Student: The target is a cell division inhibitor from Thalassotalea, possibly a single domain of it: MNNLTTVSTTAKRPIHWLNVKSIQEVSQASLQYVDICKRHALDKKWVLLVNPEGEAIAALNDLPHLDKSKILKVNTTKTPVSFDNIKSALCKGNCSAVVLCNPCLKQQEIAELQKYARLGKTECVVLTNNKTIH

The starting nanobody, numbered sequentially along its chain, is: QVQLVESGGGLVQAGGSLRLSCTASGRGPSSYDMAWFRQAPGKEREFLATVSKDESIIYYMDSVKGRFTISRDKGKNTVYLQMDSLKPEDTAVYYCTAGNLISMDFPYWGQGTQVTVSS

Tutor: All structures and outcomes here are computed predictions, and none is a measurement.

Student: What does Y59->I do in the binder's CDR2?

Tutor: Y59 lies against the target's L72 and K73 and hydrogen-bonds to the backbone of I71. The mutation is predicted to strengthen binding greatly, and this design becomes the incumbent. I59 gives up the hydrogen bond and rests on target L72 and V74, while binder I102 also reaches V74. A branched aliphatic side chain probably suits this hydrophobic strand better.

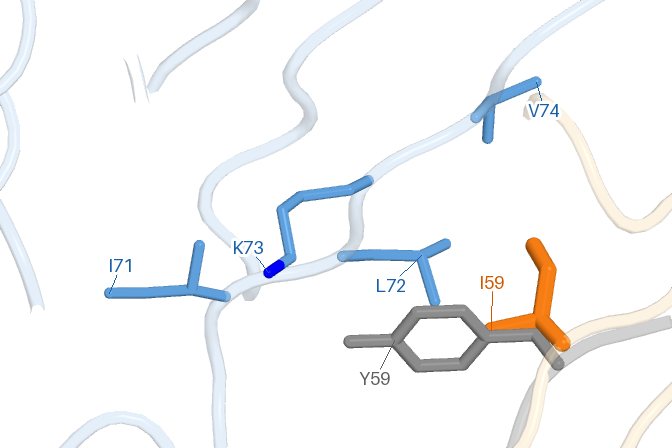
Y59->I beside target I71, L72, K73 and V74, with the old side chain gray, the new one orange and target residues blue. The close-ups each come from a single predicted structure, whose polar contacts are dashed; the text counts only contacts that most of the models share.

Student: With I59 in place, what about N100->Y in CDR3?

Tutor: N100 hydrogen-bonds to N85 on a target helix. The design scores below the incumbent and is dropped. Y100 finds no lasting partner, so the cost may come from trading a polar contact for unused bulk.

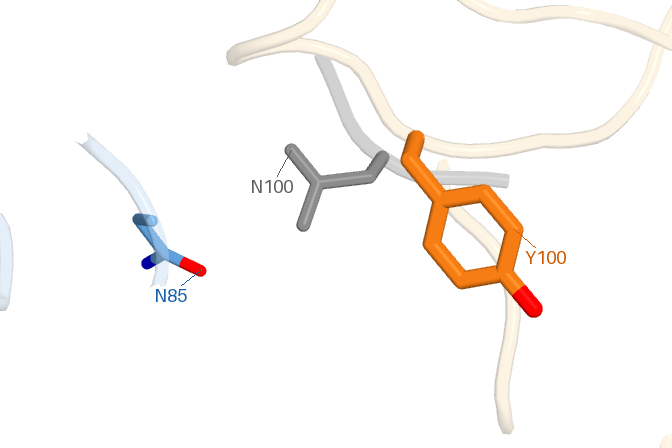
N100->Y near target N85.

Student: And I102->A, in the same loop?

Tutor: I102 touches the target's V74, V81 and N85. Predicted affinity falls sharply, so isoleucine stays. The alanine design has no reliable bound arrangement, which leaves its contacts uncertain. A methyl group is probably too small to fill this largely hydrophobic site.

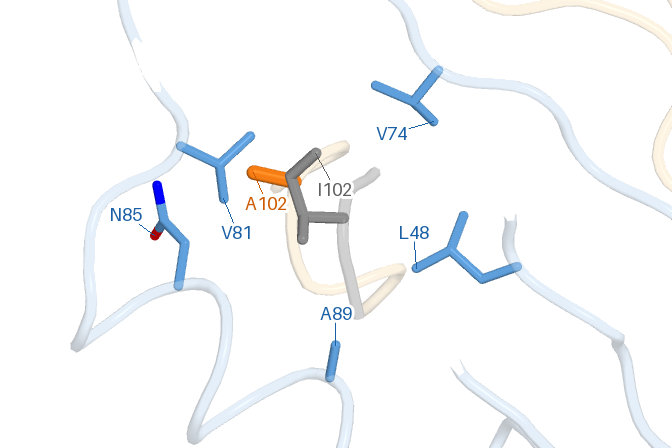
I102->A with target L48, V74, V81, N85 and A89.

Student: How does its neighbor respond to L101->Y?

Tutor: L101 only grazes target L72 and V74. The design scores level with the incumbent and is not kept. Y101 settles on V74 and binder I102 gains target L48, but binder I57 loses V74 and N100 loses its hydrogen bond to target N85. The gains and losses may cancel.

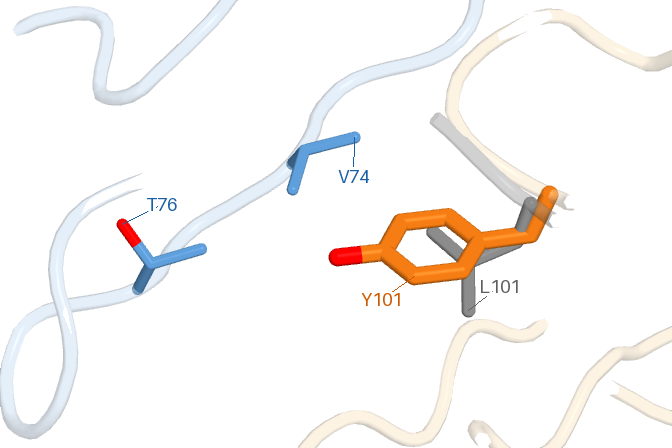
L101->Y beside target V74 and T76.

Student: What happens with S103->K + M104->L, also in CDR3?

Tutor: S103 leans on target S88, M104 sits against target W46 and L72, and both hydrogen-bond through their backbones to target N94. The pair is predicted to destabilize the complex severely and is discarded. The binder shifts: K103 still meets S88, L104 moves to L48 and A89, and both bonds to N94 disappear. Losing that anchor could explain the result, though neither mutation can be blamed individually.

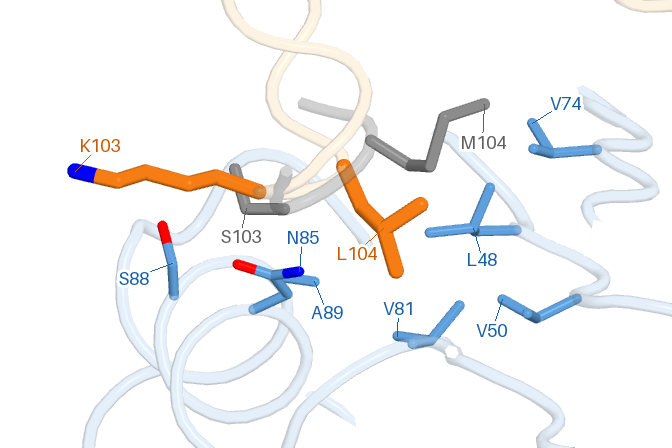
S103->K + M104->L, the old binder overlaid on the new pose, with target L48, V50, V74, V81, N85, S88 and A89.

Student: What about the CDR3 pair I102->W + P107->L?

Tutor: I102 occupies the site formed by target V74, V81 and N85, while P107 has no consistent target contact. The predicted effect is positive, and both mutations enter the incumbent. W102 keeps those partners and adds target L48, V50 and T76, whereas L107 stays off the target. Meanwhile binder M61 loses target W46, N100 loses its bond to N85, and D105 loses a salt bridge to K92. The broad indole ring plausibly compensates by filling the site, but its share cannot be separated from that of L107.

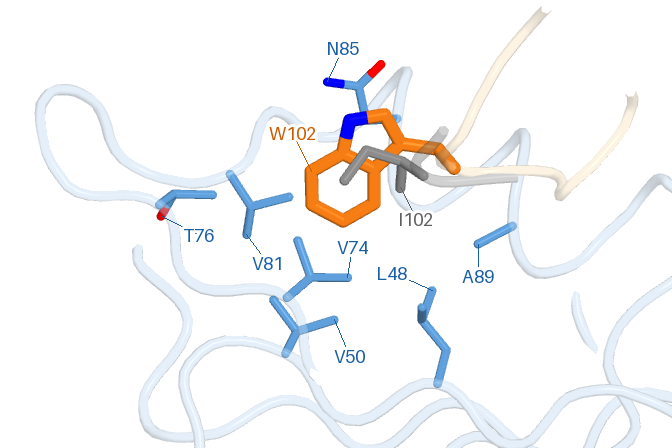
I102->W among target L48, V50, V74, T76, V81, N85 and A89.

Student: Back in CDR2, what does S56->I do?

Tutor: S56 has no persistent partner on the target. Predicted affinity is essentially unchanged, and serine stays. I56 merely brushes the target's T76, T77 and T79, probably burying too little surface to matter.

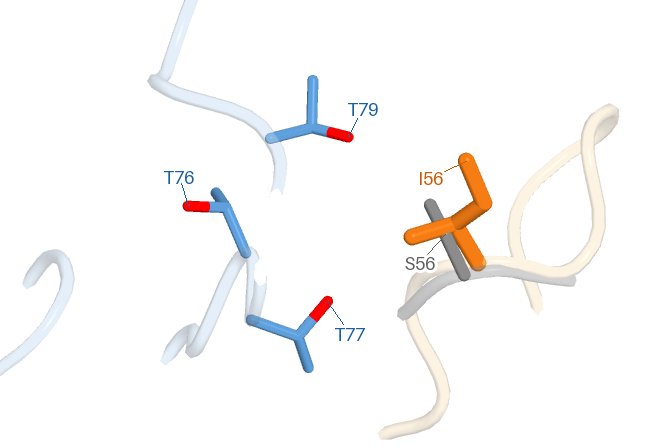
S56->I near target T76, T77 and T79.

Student: And S56->Y + I59->Y?

Tutor: S56 is free of steady contacts, while I59 rests on target L72 and V74. This design is predicted to weaken binding, so the incumbent stands. Y56 reaches target K78, and Y59 touches L72, K73 and V74 and hydrogen-bonds to the K73 backbone. Binder W102 loses target L48. The outcome fits the earlier preference for isoleucine at 59, although Y56 may contribute.

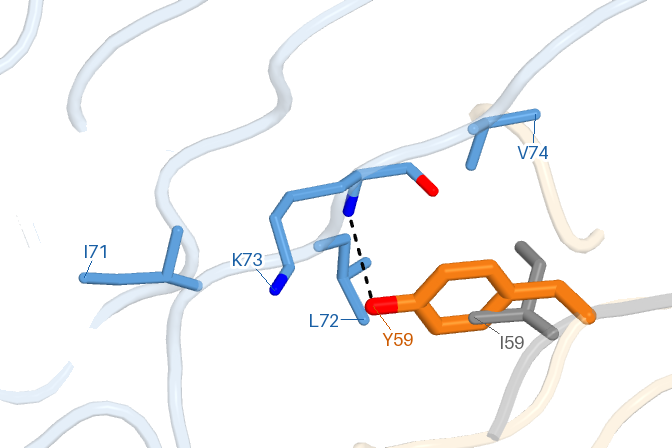
I59->Y beside target I71, L72, K73 and V74.

Student: What does I57->V change in that loop?

Tutor: I57 contacts target V74 and T76. The predicted effect is neutral, and isoleucine is retained. V57 holds on to V74 but no longer reaches T76, suggesting that the T76 contact is worth little.

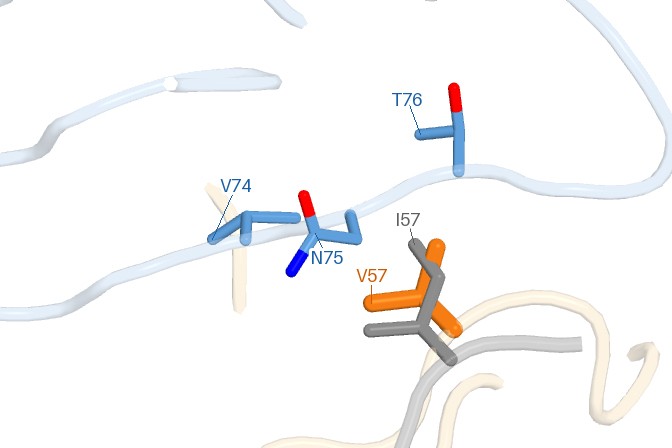
I57->V with target V74, N75 and T76.

Student: How about G99->Y in CDR3?

Tutor: G99 makes no regular contact with the target. The design scores above the incumbent and replaces it. Y99 does not engage the target either, but binder framework residue F37 gains target W46, and M104 gains target L48 and C95, while W102 loses L48. Tyrosine might help by restricting or reshaping the loop, though its own contacts offer no explanation.

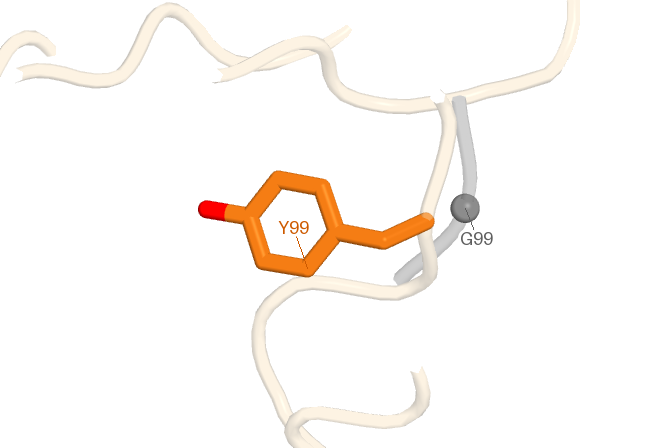
G99->Y, with no target residue close enough to be drawn.

Student: With Y99 carried forward, what does D105->Y do?

Tutor: This CDR3 aspartate now only skims target N94. Predicted affinity holds steady, so the mutation is left out. Y105 skims N94 too, and the position seems too peripheral here for its charge or size to count much.

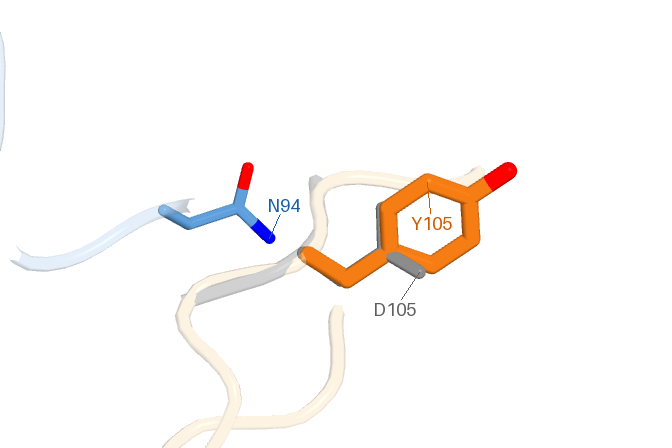
D105->Y near target N94.

Student: And M104->Y?

Tutor: M104 nestles among target W46, L48, L72 and C95, with its backbone bonded to N94. The predicted effect is negative, and methionine stays. Y104 keeps all those partners, and binder W102 regains target L48, so the contacts do not explain the decline. One possibility is that a hydroxyl is costly to bury in so nonpolar a pocket.

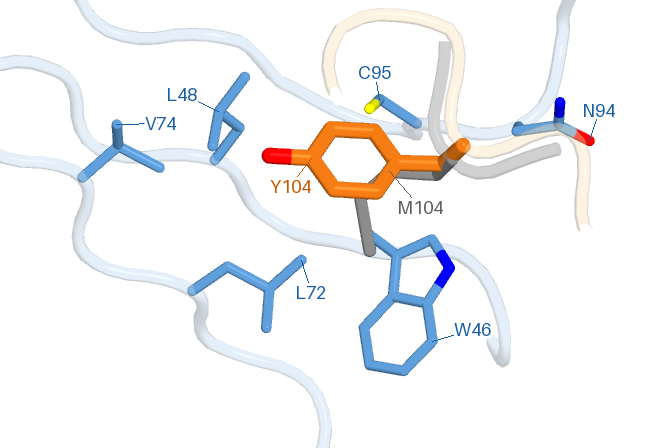
M104->Y among target W46, L48, L72, V74, N94 and C95.

Student: What about I57->F + S103->I, spanning CDR2 and CDR3?

Tutor: I57 touches target V74, and S103 lies against target S88 and K92 with a backbone bond to N94. The design scores far below the incumbent and is set aside. F57 trades V74 for T76, and I103 loses S88 but keeps K92 and its bond. Binder M104 loses its own bond to N94, although W102 picks up target L48. Bulk at 103 may displace the loop, but F57 could also be responsible.

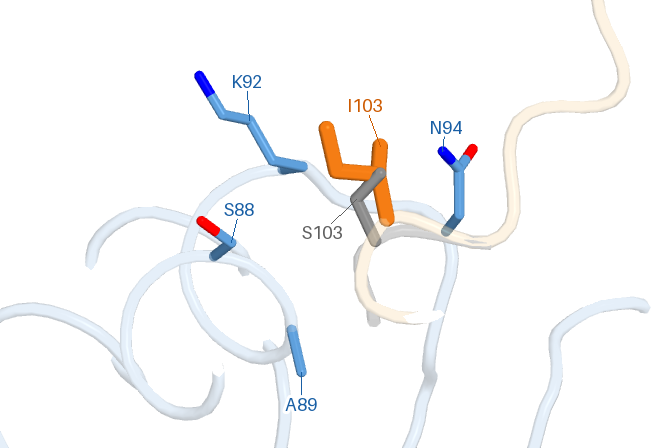
S103->I beside target S88, A89, K92 and N94.

Student: How does M104->F fare?

Tutor: M104 again starts in the target pocket of W46, L48, L72 and C95, bonded to N94. The design scores about even with the incumbent, which is unchanged. F104 preserves those interactions and also presses against N94. Binder W102 gains target L48 and D105 hydrogen-bonds to N94, while F37 loses W46. A ring apparently fits, which points to the hydroxyl as tyrosine's problem.

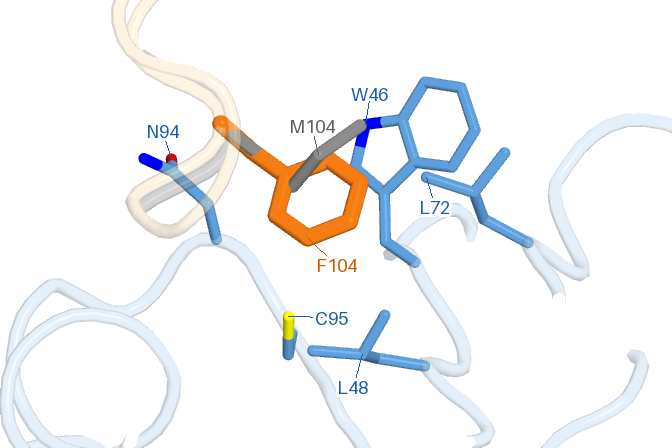
M104->F among target W46, L48, L72, N94 and C95.

Student: And S56->I + F106->S?

Tutor: S56 now lightly touches target N75, and F106, in CDR3, lies against target W46. Predicted affinity falls steeply, and neither mutation is kept. I56 just grazes target T79, while S106 loses hold of the target. Binder F37 also leaves W46, though W102 gains L48 and D105 bonds to N94. Since S56->I alone is neutral in an earlier incumbent, the likelier cause is F106->S stripping aromatic cover from W46.

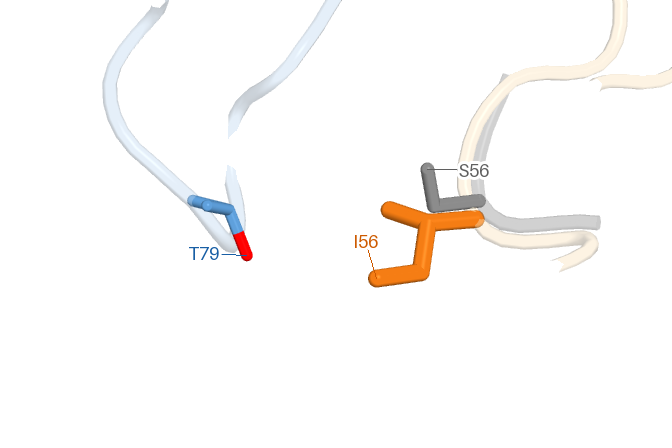
S56->I near target T79.

Student: Which design is best overall?

Tutor: The one carrying Y59->I + G99->Y + I102->W + P107->L. It scores far above the start, with a confidently predicted interface: QVQLVESGGGLVQAGGSLRLSCTASGRGPSSYDMAWFRQAPGKEREFLATVSKDESIIIYMDSVKGRFTISRDKGKNTVYLQMDSLKPEDTAVYYCTAYNLWSMDFLYWGQGTQVTVSS

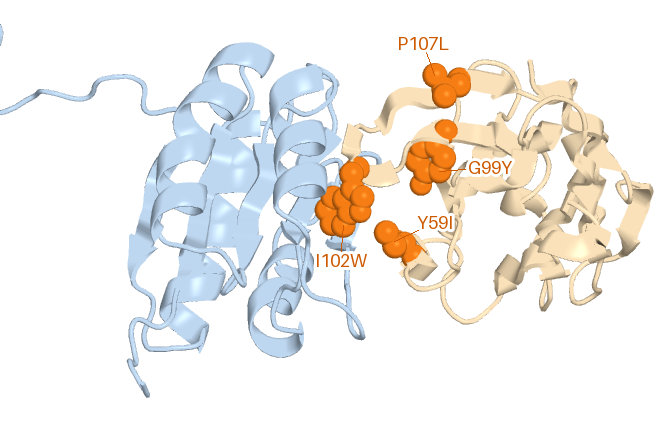
The whole final complex, with the target pale blue, the binder pale orange and side chains that differ from the start as orange spheres.

Student: What does this target want from a binder?

Tutor: The predictions favor hydrophobic coverage of its strands. Binder 59 does best with isoleucine against target L72 and V74, and 57 accepts isoleucine or valine against V74. Binder 102 wants a large nonpolar side chain among target V50, V74, V81 and N85, with tryptophan favored alongside L107. At 104, methionine or phenylalanine suits the pocket of target W46, L48, L72 and C95. Binder F37, F47 and F106 surround target W46, and framework E44 pairs with target K44.

The predictions also favor keeping the backbone bonds from binder 103 and 104 to target N94, and having tyrosine at 99, whose benefit seems indirect. They argue against alanine at 102 and tyrosine at 100 or 104. Less certainly, because the evidence comes from paired mutations, they disfavor enlarging S103 or shrinking F106. Extra hydrophobic bulk at 56, 101 or 105 brings no predicted gain.